The starting design is an antibody Fv modelled against CutA, a bacterial divalent-cation tolerance protein. Nothing here rests on a measured affinity: structures and outcomes alike are predictions.

Target sequence: MSQCLLYATAASRDEALALGRTLVEARLAACANVLDGMTSVYRWQDELREDREAVLILKTRAEFADAAIARLRELHSYDCPCVLRLPIEGGNPEFLAWIAAETAPVNRD

Starting design: VH: QVQLVQSGAEVKKPGSSVKVSCKASGYTFSDYGISWVRQAPGQGLEWIGGINLYYDTTNYNAKFQGRVTITVDKSTTTAYMELSSLRSEDTAVYFCARGLTLLTWDDMDVWGQGTTVTVSS VL: DIQMTQSPSSLSASVGDRVTITCKASQSIYGLLAWYQQKPGKAPKFLIYAAKLLASGVPDRFSGSGSGTDFTLTISSLQPEDFATYFCQQHLKRTATFGQGTKLEIK

Computed backbone of the complex, before any changes:
Amino acid sequence: MSQCLLYATAASRDEALALGRTLVEARLAACANVLDGMTSVYRWQDELREDREAVLILKTRAEFADAAIARLRELHSYDCPCVLRLPIEGGNPEFLAWIAAETAPVNRD
Amino acid sequence: QVQLVQSGAEVKKPGSSVKVSCKASGYTFSDYGISWVRQAPGQGLEWIGGINLYYDTTNYNAKFQGRVTITVDKSTTTAYMELSSLRSEDTAVYFCARGLTLLTWDDMDVWGQGTTVTVSS
Amino acid sequence: DIQMTQSPSSLSASVGDRVTITCKASQSIYGLLAWYQQKPGKAPKFLIYAAKLLASGVPDRFSGSGSGTDFTLTISSLQPEDFATYFCQQHLKRTATFGQGTKLEIK
Repeated sequence: MSQCLLYATAASRDEALALGRTLVEARLAACANVLDGMTSVYRWQDELREDREAVLILKTRAEFADAAIARLRELHSYDCPCVLRLPIEGGNPEFLAWIAAETAPVNRD
Repeated sequence: QVQLVQSGAEVKKPGSSVKVSCKASGYTFSDYGISWVRQAPGQGLEWIGGINLYYDTTNYNAKFQGRVTITVDKSTTTAYMELSSLRSEDTAVYFCARGLTLLTWDDMDVWGQGTTVTVSS
Repeated sequence: DIQMTQSPSSLSASVGDRVTITCKASQSIYGLLAWYQQKPGKAPKFLIYAAKLLASGVPDRFSGSGSGTDFTLTISSLQPEDFATYFCQQHLKRTATFGQGTKLEIK
């Protein structure tokens, strides 16, 4: 059983929450964590920029990661959003099992 | 209960336009996208376009470029698809469909009953 | 544009058979693939999304597999109500493309 995190950023808390909710509703992620109050510092066109953004962390199966990344990219307001896969090399086995259960096929409403 | 109810059948002449309506009920209309799909007699499914109501953006199949317009009226929870410069090969059943999850118009989980459009001289 | 090719175009099978339908994309669509079932005169019915996840109310005899370019819909034990046309659909790059369909008929 192989799980991973997806680390993403969004323009706002509201966008991060909407993206996270969408992926959890689709069962492409077991849960989403949204962290507000993040400041991005980066270079763009030779200028140092600072922007207020939000962090989105998703927990999912490795086998769904590519689909989840493609989905986030499609839904994101940015043309080239930060969406990164981070492998989980271990952890609480009951929690890892819960991630798998919450990304399993739904066979009733 | 989520429902999409479409306008009735239409018979049109070549060169004219058709505007099909799709009335949504049973959910928060602005939270989900809408796609339009058609099916010519005896043929497969063909995506026409979709609208994302969160970003208020529309994507169209390039085949219909310049002939199709998808709009919504949020006050009546109704989506519309207008196809202009009709040809006989536009004869088909036209479906609207709602996206499965928040913010989406794909993964089309709820479908309208279909609207038959016949284009004949 | 991303092309979706299904095979076979049609298939005859008996109740109880295991049936496999394939769908191939012209480029990687990762897992952004759905399957639909359609009976004559009816709107399509949503079966599978994200290549592998069953839609609500779909029996577990249906399963999906694949990623990248090659995808499979499997019916493990065919029932009388499963005779229909099946379509795959990709939705990468803010567009959607259906396969040409696979008609599943009673032998």

Numbering is sequential along each chain, and residues marked VH or VL belong to the antibody. The Fv lies across two helical stretches of the target. In CDR-H3, VH T101, L102 and L103 cover the stretch from target A18 to A26, while VH D106 and D107 form salt bridges with target R71 on the other. VL L32 rests against target A67, A70 and R71, and CDR-L2 reaches target R27, E63, F64 and P105.

What does VL H91L do in CDR-L3?

It is predicted to boost binding. The histidine only grazes target R71 and E74, whereas the leucine hydrogen-bonds to R71 through its backbone. Since that bond comes from the main chain, the side chain may act by changing how the loop settles. Contacts shift elsewhere too, including a new salt bridge from VH D31 to target R21. This variant becomes the parent sequence, the base for further replacements.

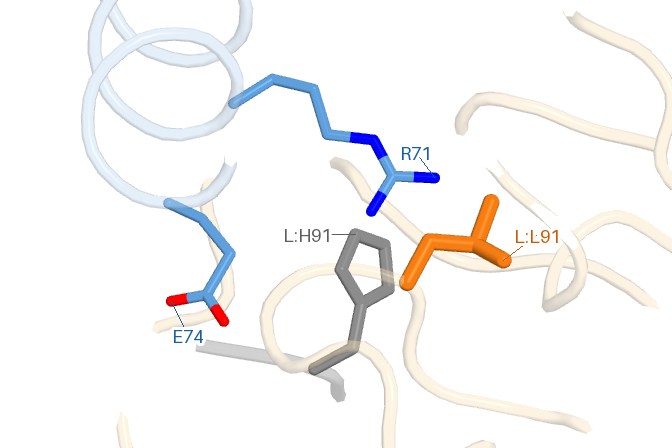
VL H91L, with the old side chain gray, the new one orange and target R71 and E74 blue. Only one of the repeated predictions is pictured each time, with dashes for its possible hydrogen bonds; the discussion ignores those that don't recur across predictions.

How do VH D31K, L100F and L102D fare together?

The calculation strongly disfavors them, and the parent sequence stays. In the parent, VH D31 pairs with target R21, VH L100 skims target E25 and A26, and VH L102 lies against target A18 and R21. The variant has no reliable pose, so the cost of putting a charge in place of the packed leucine is only a guess.

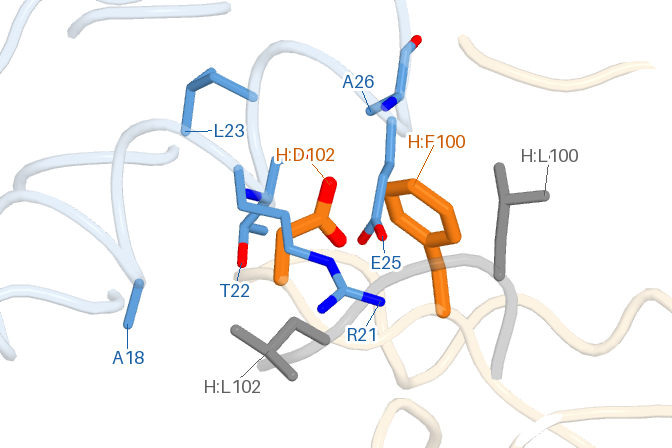
VH L102D and L100F, laid onto the earlier design's pose, near target A18, R21, E25 and A26.

What comes of VH Y32R and T101S with VL K52R?

This variant is favored by the calculation and becomes the parent sequence. VH S101 gives up the threonine's packing against target E25 and A26 but hydrogen-bonds to the backbone of target T22, perhaps because a smaller residue can approach the helix more closely. VL R52 keeps the salt bridge to target E63 and adds contact with F64. VH position 32 goes from marginal contact to none that persists. No replacement can be credited alone.

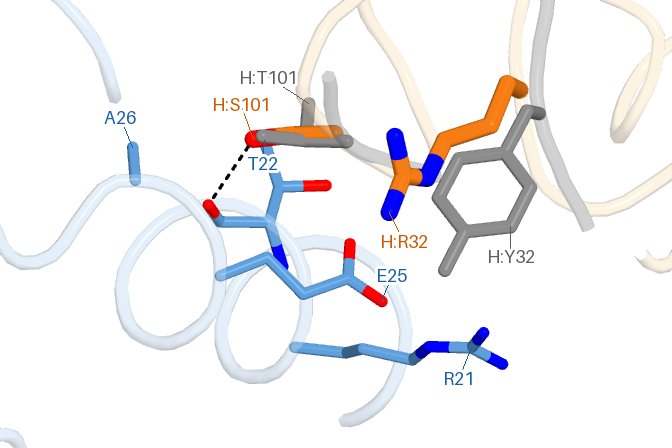
VH T101S and Y32R with target R21, T22, E25 and A26.

What happens with VH Y54I, L100W and L102V?

Predicted binding diminishes sharply. VH W100 gains a hydrogen bond to the backbone of target E25, but VH I54 lacks the tyrosine's contact with target A18. VH V102 still meets A18, while losing the leucine's packing against target R21 and its backbone bond to E25. The shorter, branched valine may fit this helix poorly, though it is not tested alone.

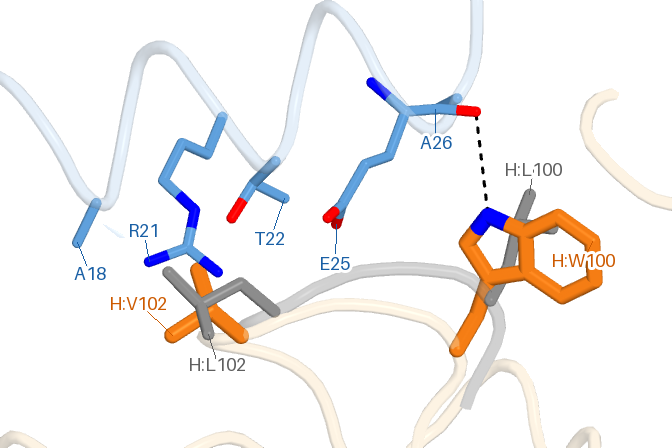
VH L102V and L100W beside target A18, R21, T22, E25 and A26.

And VH L102E on its own?

It is heavily disfavored by the calculation. The glutamate still touches target A18 and forms a salt bridge with R21, but the backbone bond to target E25 disappears. So do the VH D31 salt bridge and the hydrogen bonds from VH S101 and L103 to target T22. An attractive charge pair apparently cannot make up for the way leucine seats the loop.

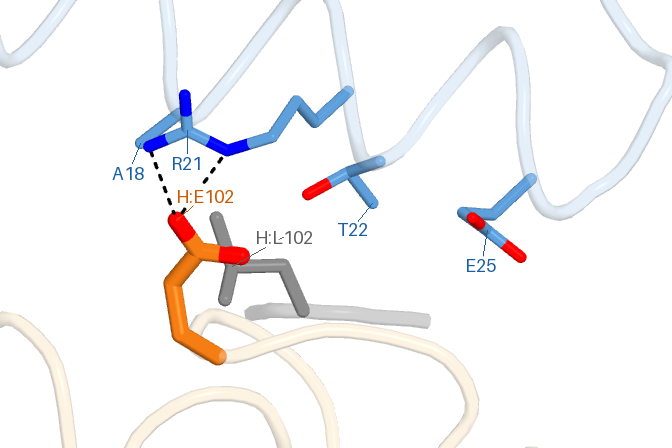
VH L102E with target A18, R21, T22 and E25.

How does VH Y55W do alongside VL Y30A and Y49W?

The combination is predicted to boost binding and is carried forward as the parent sequence. VL W49, a framework residue, keeps the packing against target A26 and adds a hydrogen bond to its backbone. VL A30 largely gives up the tyrosine's contact with target D66 and A70, and VH position 55 stays at the fringe near target E15 and A18. VL R94 also gains contact with target L75. Which replacement helps remains open.

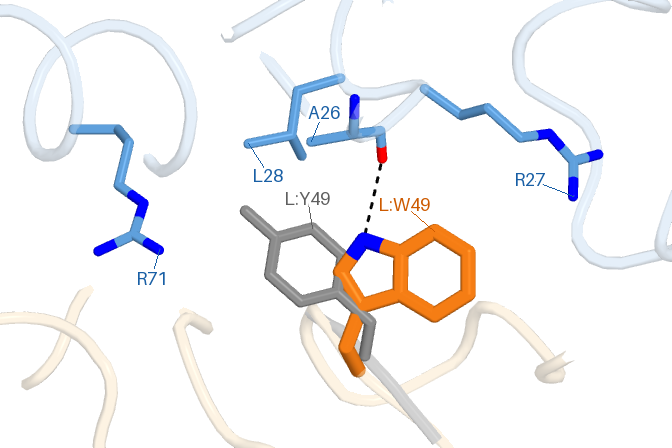
VL Y49W among target A26, R27, L28 and R71.

What if VH D31K accompanies the reversions VL W49Y and L91H?

Predicted binding is essentially unchanged, so the parent sequence is kept. VH K31 trades the salt bridge with target R21 for a like charge nearby. VL Y49 here makes the same contacts with target A26 as the tryptophan, and VL H91 retains the backbone bond to target R71 while adding another hydrogen bond to it. Neither VL W49 nor L91 seems essential in this setting, although gains and losses could be cancelling.

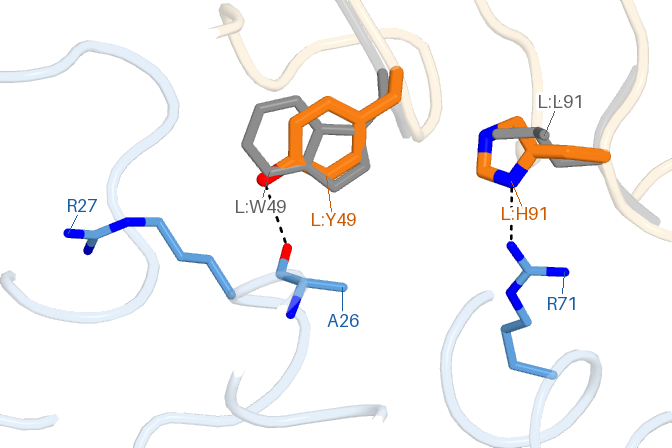
VL W49Y and L91H near target A26, R27 and R71.

What is the effect of VH L100F and L103K with VL R52Q?

They are predicted to diminish binding greatly, and no dependable complex emerges. In the parent, VH L100 touches target A26, VH L103 nestles against target A18, L19 and T22, and VL R52 pairs with target E63. A lysine on that largely nonpolar patch is a plausible liability, as is losing the arginine's charge.

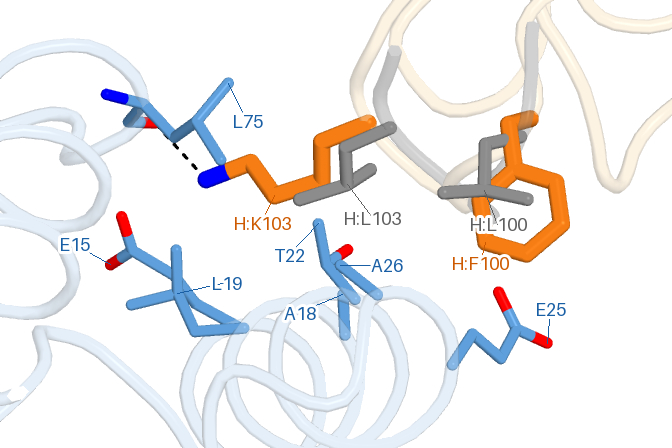
VH L103K and L100F with target A18, L19, T22, E25 and A26.

Where do VH D31T and T104V with VL L32Y lead?

The calculation strongly disfavors this variant and cannot place it with confidence. The replacements affect the VH D31 salt bridge to target R21, the VH T104 contact with target L75, and the seat of VL L32 on target A67, A70 and R71. Tyrosine may be too bulky for that seat, but the cause is not isolated.

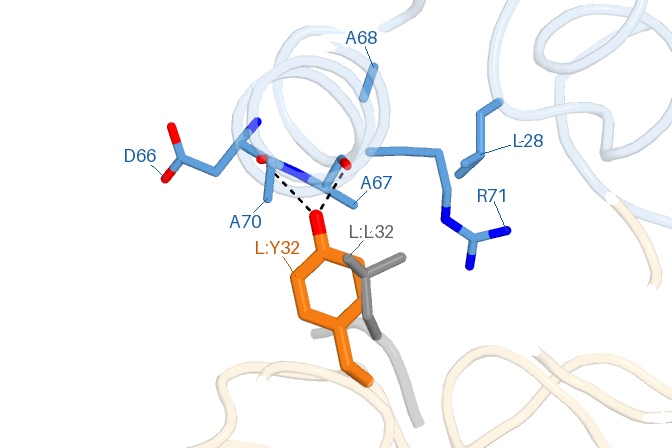
VL L32Y beside target L28, A67, A70 and R71.

What about VH T104V with VL R52G and L91S?

Expected binding again falls steeply, with no trustworthy pose to inspect. Glycine cannot reproduce the side-chain contacts of VL R52 with target E63 and F64. In the parent, VL L91 bonds through its backbone to target R71, and VH T104 meets target L75. VH T104V recurs from the previous variant, which makes it a suspect without establishing its role.

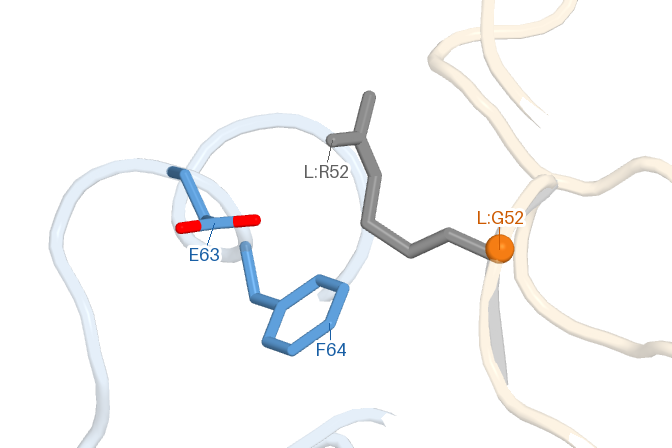
VL R52G, laid onto the earlier design's pose, with target E63 and F64.

How does the design respond to VH S101H with VL W49V and R52I?

A large loss of binding is predicted. VH H101 hydrogen-bonds to target E25 but abandons the serine's bonds to the backbone of target T22 and A26. VL V49 no longer holds A26, and VL I52 keeps contact with target F64 without the E63 salt bridge. Loosening both the helix end and the CDR-L2 contact probably outweighs the new bond.

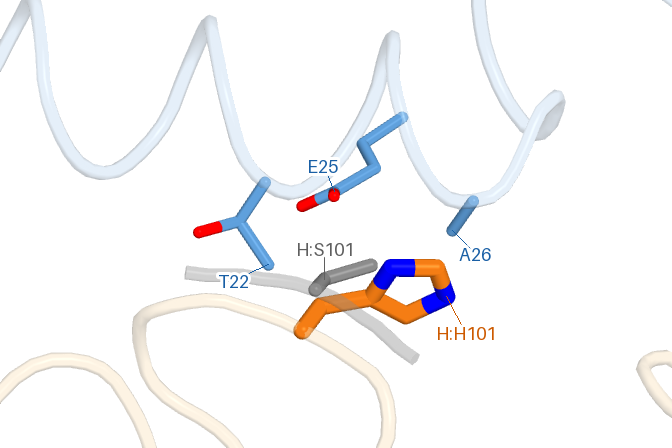
VH S101H next to target T22, E25 and A26.

What follows from VH L100I and D106N with VL L91Y?

The variant is disfavored by the calculation, though less severely than the previous one. VH N106 reduces the salt bridge with target R71 to a neutral hydrogen bond, and VH I100 draws back from target A26. VL Y91 keeps the backbone bond to R71 and adds packing against it, which seemingly does not compensate.

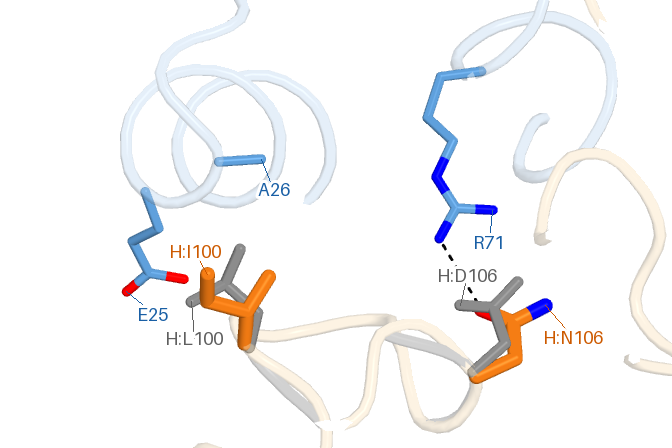
VH L100I and D106N with target E25, A26 and R71.

How do VH D31F and S101A with VL R94K compare with the parent sequence?

They come out about level in predicted binding and are not carried forward. VH F31 packs against target R21 in place of the salt bridge. VH A101 stays against target T22 without the serine's hydrogen bonds, and VL K94 keeps target E74 but loses L75. Small size may therefore matter more at VH position 101 than the hydroxyl does.

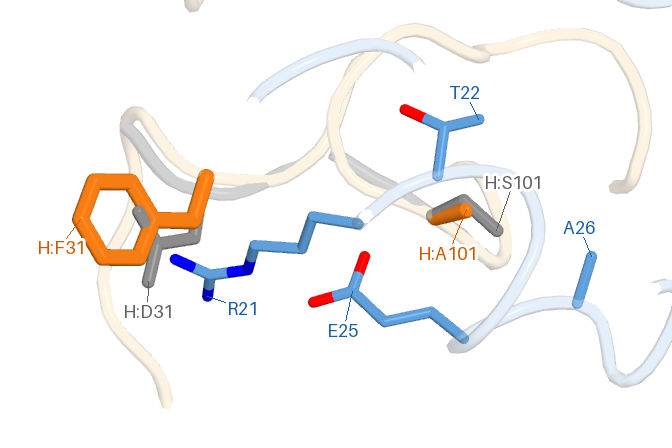
VH S101A and D31F near target R21, T22, E25 and A26.

What results from VH D107Q with VL A55K and K93D?

Computed binding drops markedly, and the pose is uncertain. In the parent, VH D107 pairs with target R71 and VL K93 with target E74, while VL A55 only brushes target N107. Neutralizing one partner and reversing the other's charge would plausibly spoil the electrostatic match with this helix.

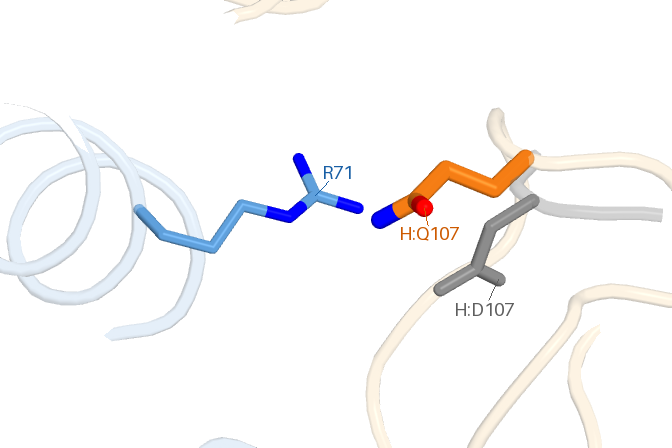
VH D107Q with target R71.

And VH S101L and L102W with VL A30D?

These are strongly disfavored by the calculation, which settles on no convincing arrangement. Both VH replacements add bulk where the parent's loop packs and hydrogen-bonds along target A18 to A26, so crowding is a reasonable inference. VL A30 hardly meets the target, but an aspartate there could be repelled by target D66.

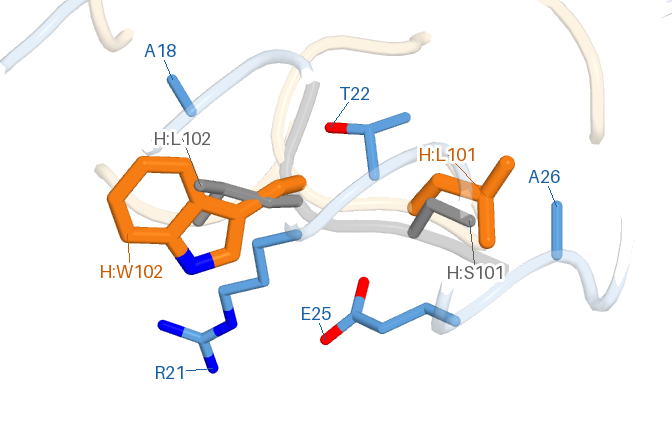
VH L102W and S101L beside target A18, R21, T22, E25 and A26.

What does VL L32D do alone?

It is predicted to diminish binding substantially. The aspartate forms a salt bridge with target R71 but surrenders the leucine's packing across target A67, A70 and R71. The VL L91 backbone bond to R71 and the VL K93 salt bridge to target E74 also go. This alanine-rich surface appears to need nonpolar cover more than another acid.

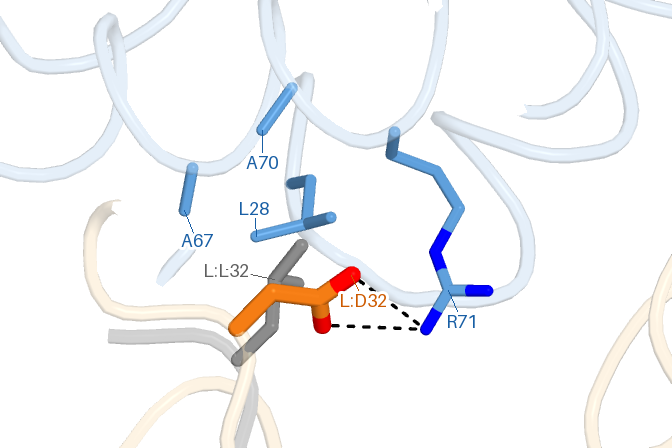
VL L32D among target L28, A67, A70 and R71.

How do VH D31S and D107I with VL L32P turn out?

The calculation disfavors them by a wide margin. VH S31 loses the salt bridge to target R21, VH I107 loses the one to target R71, and VL P32 retains only a glancing contact with target A67. Since other variants tolerate replacing VH D31, the losses around R71 are the likelier cause.

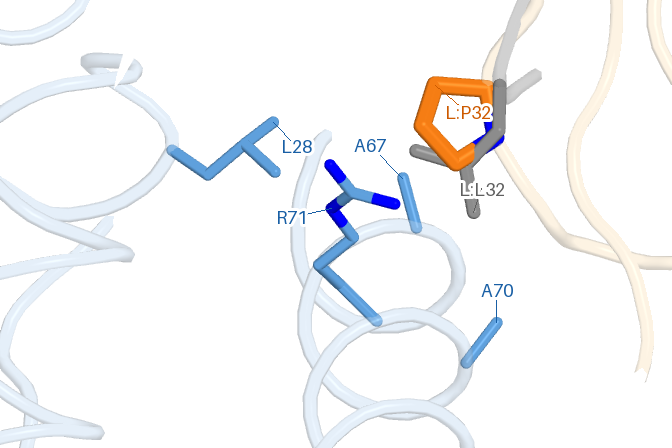
VL L32P with target L28, A67, A70 and R71.

What happens with VH S101I plus VL L53S and L92H?

Binding is predicted to be much weaker. VH I101 packs against target T22 and A26 without the serine's hydrogen bonds, and neighbouring loop contacts rearrange. VL S53 loses the leucine's hold on target R27, F64 and P105, while VL position 92 remains peripheral. Either the added bulk in CDR-H3 or the lost CDR-L2 packing could be responsible.

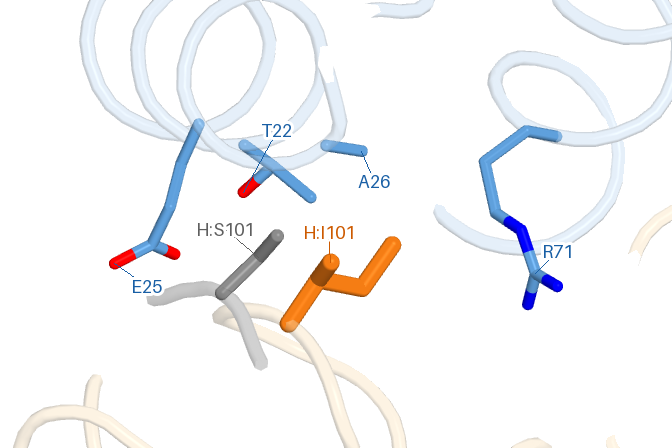
VH S101I near target T22, E25, A26 and R71.

Which design comes out best overall?

It carries VH Y32R, Y55W and T101S with VL Y30A, Y49W, K52R and H91L. The calculation favors it far above the starting design and models its interface with confidence.

Final design: VH: QVQLVQSGAEVKKPGSSVKVSCKASGYTFSDRGISWVRQAPGQGLEWIGGINLYWDTTNYNAKFQGRVTITVDKSTTTAYMELSSLRSEDTAVYFCARGLSLLTWDDMDVWGQGTTVTVSS VL: DIQMTQSPSSLSASVGDRVTITCKASQSIAGLLAWYQQKPGKAPKFLIWAARLLASGVPDRFSGSGSGTDFTLTISSLQPEDFATYFCQQLLKRTATFGQGTKLEIK

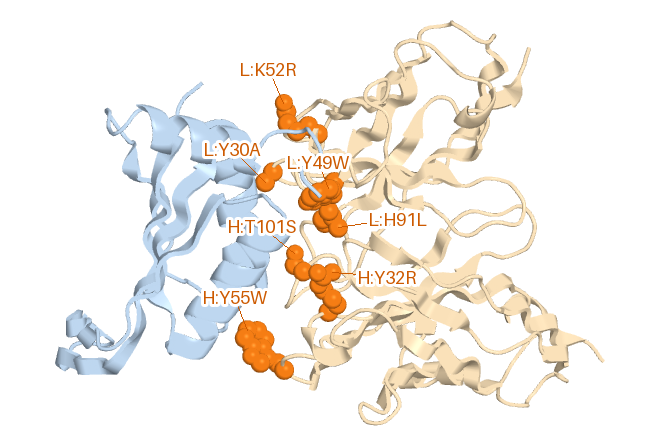
The whole final complex, with the target pale blue, the binder pale orange and the side chains that differ from the start as orange spheres.

What does this target want from a binder?

Along target A18 to A26, the predictions favor a closely seated CDR-H3, with a small residue such as serine or alanine at VH 101 and leucines at VH 100, 102 and 103. On the other helix they favor acids at VH 106 and 107 for target R71, lysine at VL 93 for target E74, leucine at VL 32 over target A67 and A70, and a backbone bond from VL 91 to R71. An aromatic residue at VL 49 against target A26, a positive charge at VL 52 for target E63 and leucine at VL 53 complete the interface, while VH 31 appears permissive.

Most of these preferences are inferred from combined replacements, as are the cautions against bulk at VH 101 and against removing the acids around target R71. The clearest warning comes from single replacements: the predictions favor keeping leucine at VH 102 and VL 32 and avoiding an acid at either, even when it gains a salt bridge.